# Fitting a nanobody to the strands of a DUF1353 protein

An exposed patch of β-strands poses an awkward chemical problem. On this target, a DUF1353 domain-containing protein, the site mixed greasy side chains with prolines, open backbone and charged residues. A binder had to cover the hydrocarbon without stranding polar groups away from water, and without crowding the surface.

Target sequence: MNTLPTPTMKALPEVNRWLLLEPWGFEVKPDKDNSQNWNGPKIFLVPQGFEWDGASKPFHNSSFFVLPSCHWKLVVPSLEHDFMCDNRKLMAEQGVDSVHAARHFRRQLIRYRVNDDGFNDVWEMYTAVRYGGPQWEAYA

Starting nanobody sequence: QVQLVESGGGLVQAGGSLRLSCAASGSISSSAILGWYRQAPGKQRELVAAILNGDIIVYADSVKGRFTLSRDNAKNTVYLQMNSLKPEDTAVYYCNVYSGSDYWGQGTQVTVSS

Modelled complex:
């Protein structure tokens, strides 16, 4: 019964961001309906020094239940999604498109229990990144 | 600087077992990301198993249930126990450590005969 993993990080409160102090690894998985041509597990490594905020940019202006950008539940979902959006060429080369990235974000929101305040918060955050965030396709 | 030395490869008959070791020279953070990759001739290097963030273990689907990844922090060593080996497991196996920089071993050959 371990707590959910949390990155080694520090807050940058003057700019409302976090700073990654040690590398963070994560795996992207497909859902059943987007697993065609998925050739094994895909892991990605976020380097130390990466900065991110606690909310994906597209949903800043939504009517979500507004978790502060420093809310601990948003730490990992936003870290992983922001990294994928900042590295879209790498994602595309590895067969990860923006739909995979958005669905990964949703999976991590659920894993970190964002939905404890209601199912709609996860759906609204997912919808914002899926349709309001960067879009890209995988190369092969 | 970290140097990685793989050992334990060799020739084995199908159904057999091997244990690969990756000994690290130098300091490795307890939160380092550690793994094994393999590359068969003419194919791309693929992930076999990795430890993420100190304790989450990921396996390739083709090796789940047969391979076990473990770490001995006191010996600064990562192990890959390979059971029920198949000819398609034949490859050069590489140890990888990511700890701010990306470090690779020289590789160890595993050959599984039928």
């Amino acid at each position: 019964m371990n707590t959910l993993p949390t990155p080694t990080m520090k807050a940058l409160p003057e700019v409302n961001r976090w700073l990654l102090l040690e590398p963070w690894g994560f795996e992207v998985k497909p859902d059943k309906d987007n697993s065609q041509n998925w050739n094994g597990p895909k892991i990605f490594l976020v380097p130390q020094g990466f900065e991110w905020d606690g909310a994906s940019k597209p949903f800043h202006n939504s009517s979500f239940f507004v978790l502060p950008s420093c809310h601990w539940k948003l730490v990992v979902p936003s870290l992983e999604h922001d990294f994928m959006c900042d590295n879209r060429k790498l994602m595309a080369e590895q067969g990860v498109d923006s739909v995979h990235a958005a669905r990964h974000f949703r999976r991590q929101l659920i894993r970190y229990r964002v939905n404890d305040d209601g199912f709609n918060d996860v759906w609204e955050m997912y919808t914002a990144v899926r349709y309001g965030g960067p879009q890209w396709e995988a190369y092969a | 600087q970290v140097q990685l030395v793989e050992s334990g490869g060799g020739l084995v008959q199908a159904g057999g077992s091997l244990r690969l070791s990756c000994a690290a020279s130098g300091s490795i953070s307890s939160s380092a990301i550690l793994g094994w990759y393999r590359q068969a001739p003419g194919k791309q290097r693929e992930l076999v198993a990795a430890i993420l963030n100190g304790d989450i273990i990921v396996y390739a689907d083709s090796v789940k249930g047969r391979f076990t990844l473990s770490r001995d922090n006191a010996k600064n060593t990562v192990y890959l126990q390979m059971n029920s080996l198949k000819p398609e497991d034949t490859a050069v196996y590489y140890c990888n450590v990511y700890s701010g920089s990306d470090y690779w071993g020289q590789g160890t050959q595993v050959t599984v005969s039928s």

All structures and changes in binding described here were computed from modelled interfaces, and none was measured. Residues are numbered sequentially along each chain, without an antibody numbering scheme.

The starting nanobody lay across the target's Trp24 to Glu27 and Ile43 to Leu45 strands, using its three variable loops (CDR1, CDR2 and CDR3) and framework Leu47. A script chose the substitutions, and each variant was compared with the baseline, the best design up to that point.

## Position 58 and the Glu22 edge

The first variant changed Val58 to Phe in CDR2, where the valine rested against the target's Glu27, Pro41 and Ile43. It ranked far worse, and no reliable binding pose emerged. An aromatic ring was probably too large for a space that suited a compact, branched side chain.

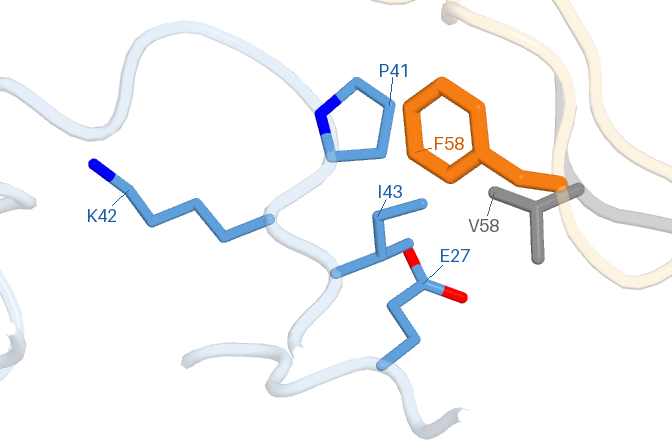
Val58 to Phe, overlaid on the earlier pose near Glu27, Pro41 and Ile43, with the old side chain gray, the new one orange and target residues blue. These views use one predicted model apiece and draw its polar contacts as dashes; the text counts only contacts that most of the models share.

Another variant combined Ser31 to Arg, Ala50 to Glu, Tyr59 to Phe and Ser99 to Phe. Ser31 had hydrogen-bonded to the target's Glu22, while the other three grazed Ile43, Pro41 and Pro23, respectively. This set ranked far worse and could not be placed with confidence. Added bulk or charge may have been responsible, but no single substitution could be blamed.

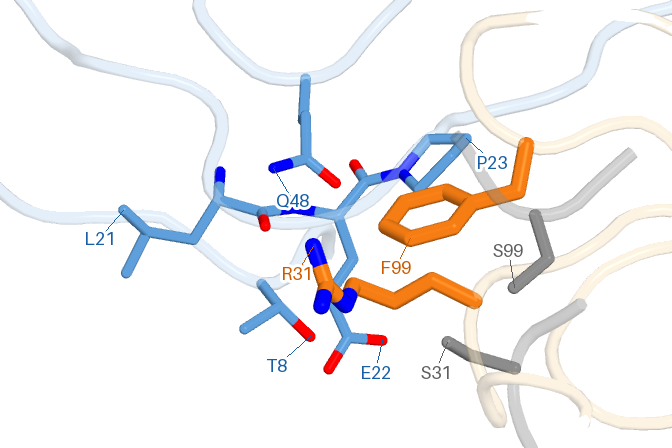
Ser31 to Arg and Ser99 to Phe, overlaid on the earlier pose near the target's Leu21, Glu22, Pro23 and Gln48.

Ser31 to Ala, in CDR1, removed the hydroxyl that bonded to the target's Glu22. The variant ranked better and became the baseline. Ala31 held no lasting contact, but neighboring Ala32 now sat against the target's Pro23 and Trp24, and the binder's Leu52 reached Glu27. Giving up an exposed hydrogen bond, for which water competes anyway, may have let the loop settle closer.

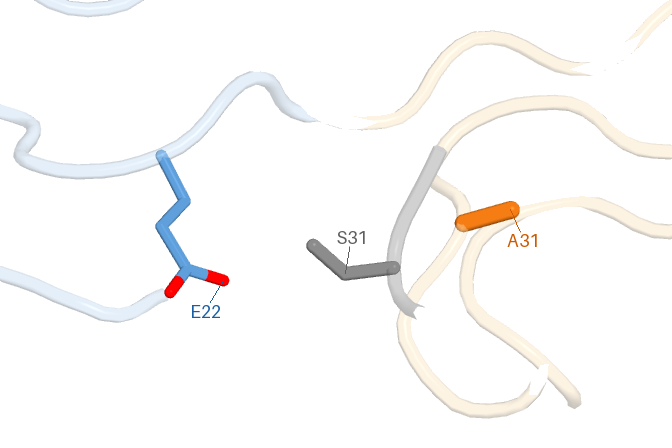
Ser31 to Ala beside the target's Glu22.

## Arg111 and Leu45

In this baseline, Asp55 of CDR2 leaned on the target's Pro5 and formed a salt bridge with Arg111, on a helix. Changing Asp55 to Gly ranked worse. Glycine kept neither interaction, and although Ala31 picked up Glu22, the new contacts of Ala32 and Leu52 disappeared. Losing the charge pair and loosening the loop could both have contributed.

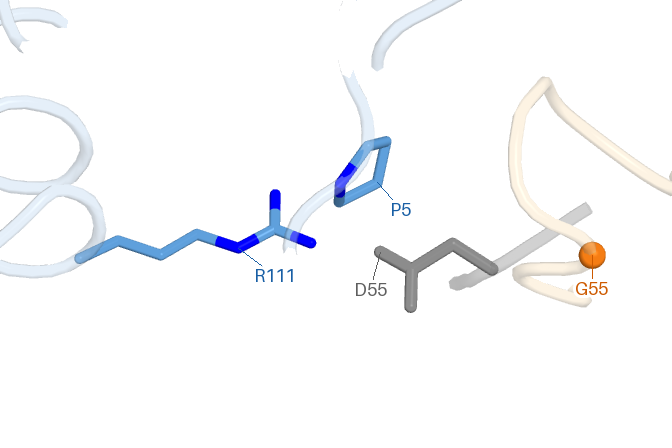
Asp55 to Gly near the target's Pro5 and Arg111.

Ile33 to Asp altered a CDR1 side chain that lay against the target's Leu45. The result ranked far worse. The nanobody adopted a different pose, with Asp33 forming salt bridges to the target's Arg103 and Arg107. A carboxylate is costly to bury against leucine, which probably disfavored the original arrangement, and the new charge pairs did not compensate.

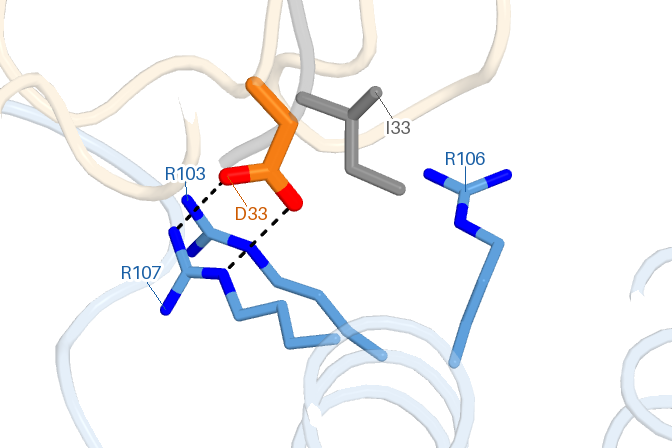
Ile33 to Asp near the target's Arg103, Arg106 and Arg107, with the old binder overlaid on the new pose.

## CDR3 and CDR2 over the strands

Tyr98 in CDR3 covered the target's Pro23 and Leu45. With Tyr98 to Asn, the design ranked better, and the substitution was carried forward. Asn98 touched only Leu45, while the binder's Ile33, Leu47 and Ile56 gained contacts with Ile43, Pro41 and Pro5, respectively. Leu52 lost Glu27, Val58 lost Ile43, and the Asp55 salt bridge opened. Removing the ring apparently allowed a different seating that was worth those losses.

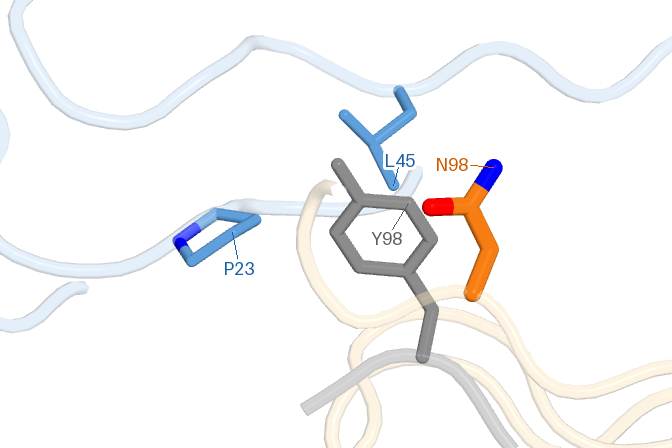
Tyr98 to Asn beside the target's Pro23 and Leu45.

The next variant joined Leu52 to Phe, Tyr59 to Phe, Asn98 to Tyr and Gly100 to Ala. Leu52 had nestled against the target's Phe26 and Ile43, and Asn98 against Leu45. Tyr59 had only brushed Pro41, and Gly100 had skimmed Pro23 and Leu45. The combination ranked far worse, with no dependable pose. It restored the less favored tyrosine and put a ring over the strands at position 52, though their effects could not be separated from the rest.

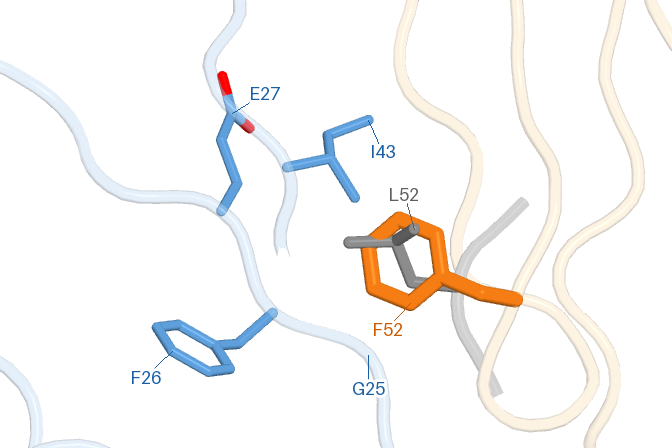
Leu52 to Phe among the target's Gly25, Phe26, Glu27 and Ile43.

Val58 to Thr replaced one methyl with a hydroxyl on a side chain then touching the target's Glu27 and Pro41. The ranking was essentially unchanged, so the baseline kept valine. Thr58 stayed against Glu27 and hydrogen-bonded to it, but no longer rested on Pro41. With the branched shape preserved, the polar gain seemed to offset the nonpolar loss.

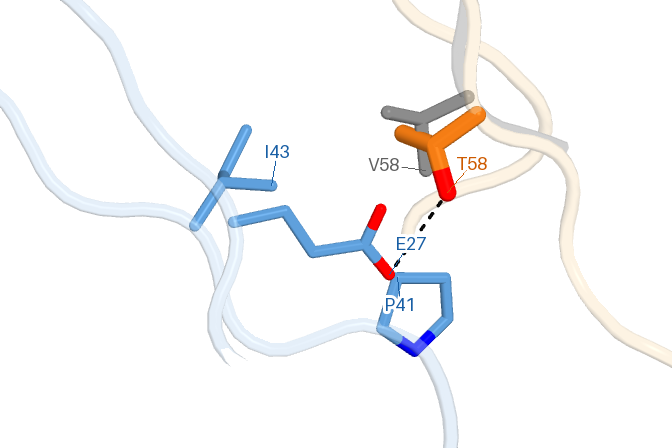
Val58 to Thr near the target's Glu27, Pro41 and Ile43.

Leu52 to Pro changed the CDR2 residue lying on the target's Phe26 and Ile43. This variant ranked far worse and yielded no trustworthy complex. Proline has less reach than leucine, restricts the backbone and lacks an amide hydrogen, so it may have both uncovered the patch and distorted the loop.

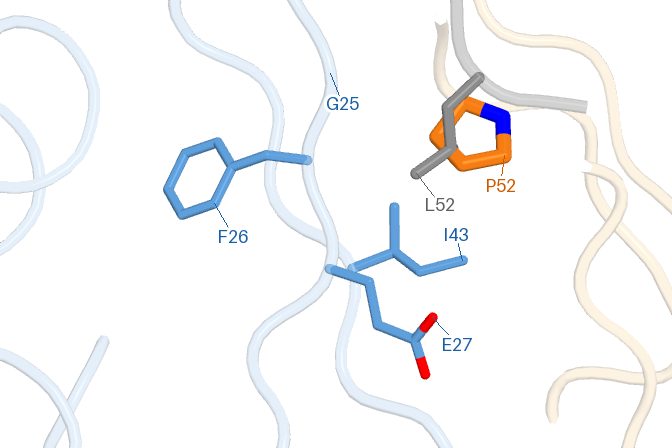
Leu52 to Pro among the target's Gly25, Phe26, Glu27 and Ile43.

Gly100 to Thr added a side chain where CDR3 skimmed the target's Pro23 and Leu45. It ranked level with the baseline and was not kept. Thr100 only grazed Pro23 and Gln48, while the binder's Leu52 regained Glu27 and Ile56 left Pro5. This edge appeared to have room for threonine but little to offer it.

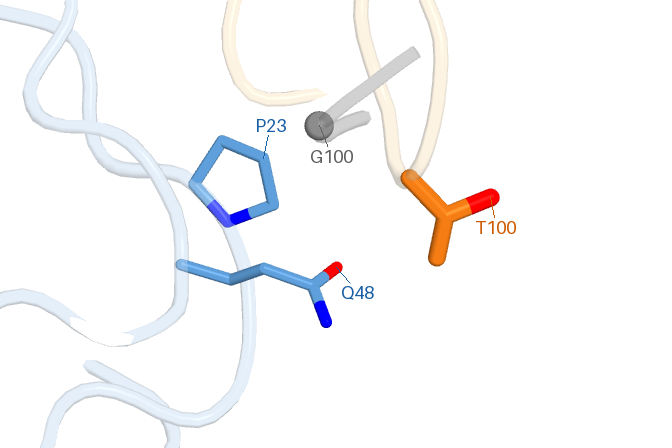
Gly100 to Thr near the target's Pro23 and Gln48, with the old binder overlaid on the new pose.

## Around Gly25 and Phe26

One variant brought together Ala32 to Leu, Asn53 to Tyr, Asp55 to Phe and Ile56 to Asp. Ala32 had fitted against the target's Pro23 and Trp24, and Asn53 had lain on Trp24 and Gly25, hydrogen-bonding to the Gly25 backbone. Ile56 had rested on Pro5, which Asp55 just reached. The design ranked far worse, and its placement was uncertain. Crowding or loss of the backbone hydrogen bond could have been the cause, but neither was tested alone.

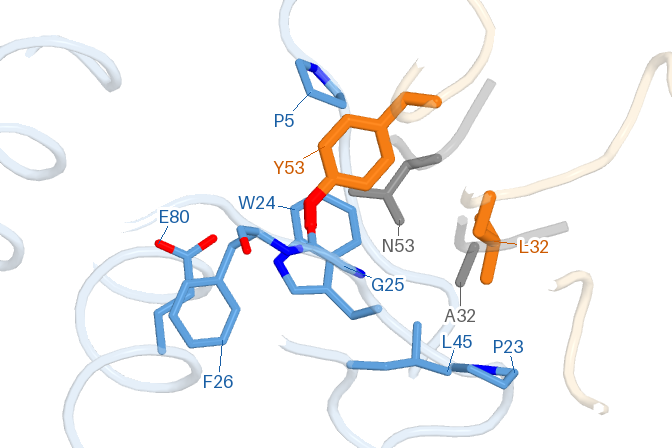
Asn53 to Tyr and Ala32 to Leu near the target's Pro23, Trp24, Gly25 and Phe26.

Next came Leu52 to Ile, Val58 to Thr, Asn98 to Gln and Gly100 to Thr. In that order, the old residues had met the target at Phe26 and Ile43, at Glu27 and Pro41, at Leu45, and faintly at Pro23 and Leu45. Together they ranked better, and all four entered the baseline.

Ile52 kept both of leucine's partners and added Gly25, while Thr58 hydrogen-bonded to Glu27. Gln98 and Thr100 made only light contact. Elsewhere, the binder's Ile33 reached Gly25, Asp55 recovered its salt bridge with Arg111, and Ile56 left Pro5. Closer coverage of Gly25, which has no side chain to shield it, was a plausible benefit. Both threonines had been neutral alone, so the gain may have come from Ile52, Gln98 or the combination.

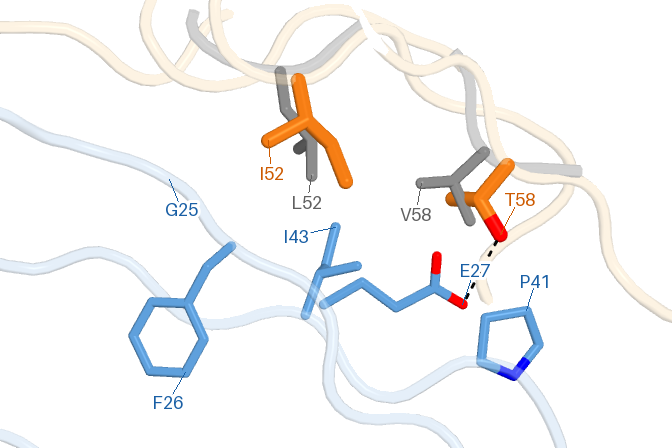
Leu52 to Ile and Val58 to Thr over the target's Gly25, Phe26, Glu27, Pro41 and Ile43.

## The ends of CDR1 and CDR3

Leu34 to Thr changed a CDR1 residue with no persistent target contact. The variant ranked about the same and was set aside. Threonine made no stable contact either, suggesting that the interface depended little on this side chain.

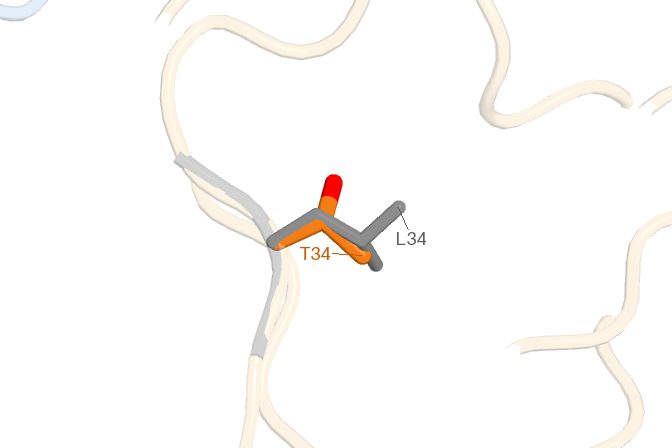
Leu34 to Thr, with no target residue close enough to draw.

Asp102 to Asn removed a charge from a CDR3 position that also stood clear of the target. The ranking hardly moved, and aspartate stayed. Asn102 found no partner, so the charge probably mattered little to predicted binding.

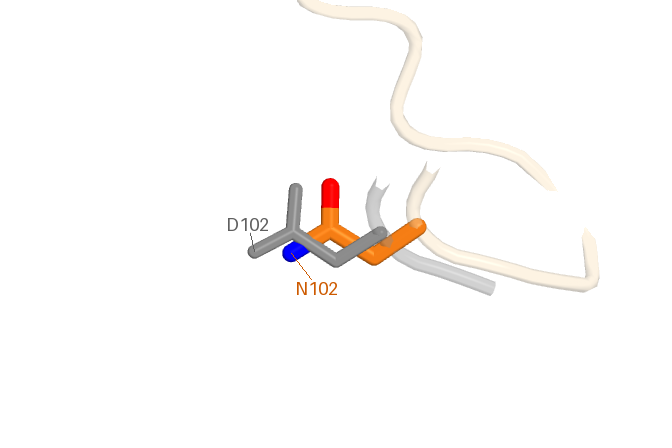
Asp102 to Asn, with no target residue in drawing range.

Next door, Ser101 to Leu enlarged another side chain lacking a regular partner. It ranked alongside the baseline, which remained in place. Leucine did not engage the target, and extra hydrocarbon presumably helps only when there is a surface to bury it against.

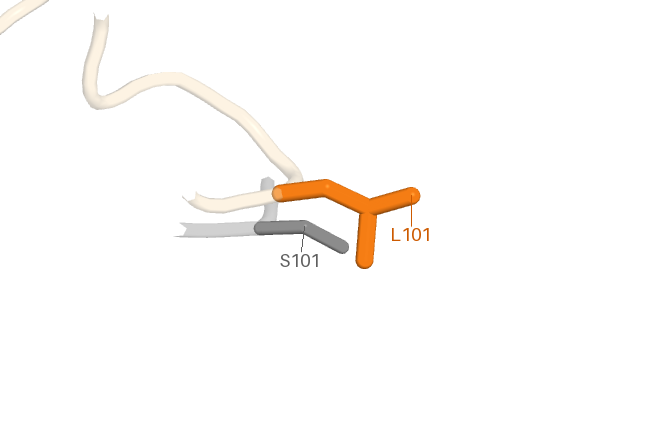
Ser101 to Leu, with no target residue near enough to show.

## Glu27 and the Ile43 strand

Thr58 to Asn replaced the residue that both pressed against the target's Glu27 and hydrogen-bonded to it. This ranked far worse. Asn58 retained the hydrogen bond but lost the packing, while the binder's Ile52 came off Phe26 and the Asp55 salt bridge broke. Given the results for valine, threonine and phenylalanine, a small side chain branched at the β-carbon seemed more important here than the hydrogen bond.

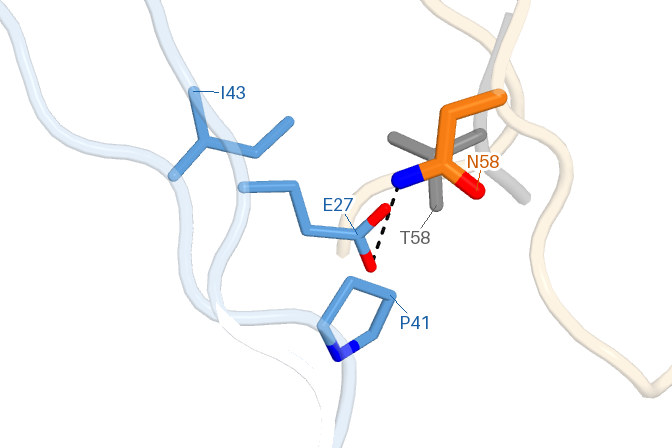
Thr58 to Asn near the target's Glu27, Pro41 and Ile43.

A further variant combined Ala32 to Thr, Ile33 to Leu, Ile56 to Leu and Ser99 to Asp. Ala32 had sat on the target's Pro23 and Trp24, and Ile33 had spanned Gly25, Ile43 and Leu45. Ile56 had leaned on Arg111, and Ser99 had brushed Pro23 and Leu45. The set ranked worse.

Thr32 added contact with Leu45 and a hydrogen bond to the Pro23 backbone. However, Leu33 kept only Ile43, Leu56 had no lasting partner, Asp99 just grazed Pro23, and Ile52 lost Phe26. The lost packing probably outweighed the gains, although no substitution was isolated.

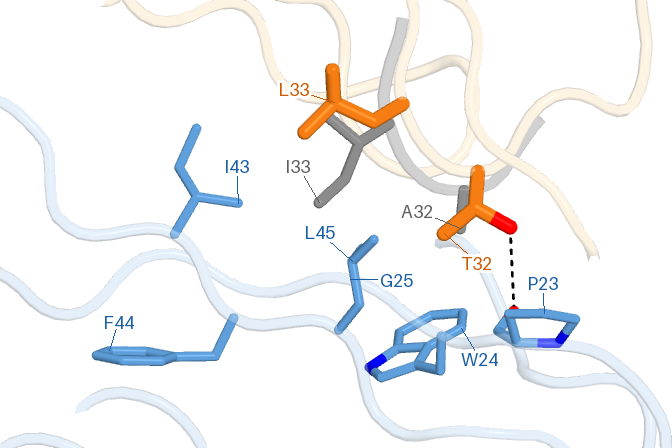
Ala32 to Thr and Ile33 to Leu near the target's Pro23, Trp24, Gly25, Ile43 and Leu45.

## What this surface asks of a binder

The best design carried Ser31 to Ala, Leu52 to Ile, Val58 to Thr, Tyr98 to Gln and Gly100 to Thr. It ranked far better than the starting nanobody, and its interface was predicted with confidence.

Final nanobody sequence: QVQLVESGGGLVQAGGSLRLSCAASGSISSAAILGWYRQAPGKQRELVAAIINGDIITYADSVKGRFTLSRDNAKNTVYLQMNSLKPEDTAVYYCNVQSTSDYWGQGTQVTVSS

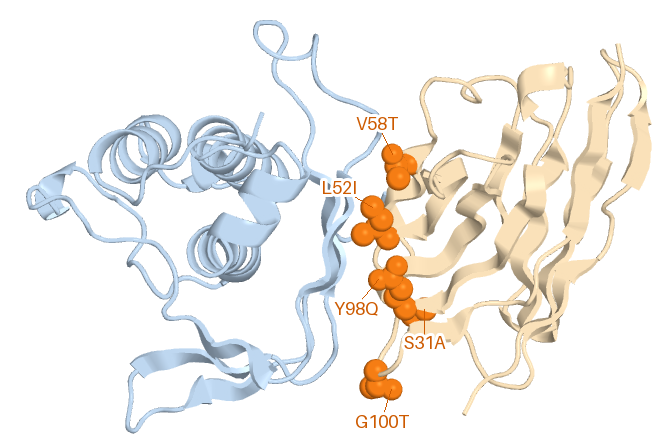
The final complex, with the target pale blue, the binder pale orange and side chains that differ from the start as orange spheres.

The predictions favored aliphatic coverage of the strands: the binder's Ile33 over the target's Gly25, Ile43 and Leu45, Ile52 over Gly25, Phe26 and Ile43, and Leu47 against Pro41 and Ile43. Small Ala32 fitted against Pro23 and Trp24. Around this center, Asn53 bonded to the Gly25 backbone, Asp55 paired with Arg111, and Ile56 leaned on that same arginine. Position 58 called for a compact, β-branched residue beside Glu27, either valine or threonine. Alanine was preferred to serine at 31, and a smaller amide to tyrosine at 98.

The predictions argued against aspartate at 33, proline at 52, glycine at 55, and phenylalanine or asparagine at 58. Sets that added several bulky side chains also fared badly, while changes at 34, 101 and 102 made little difference. Across the modelled interfaces, a new hydrogen bond or salt bridge did not make up for lost packing on the strands.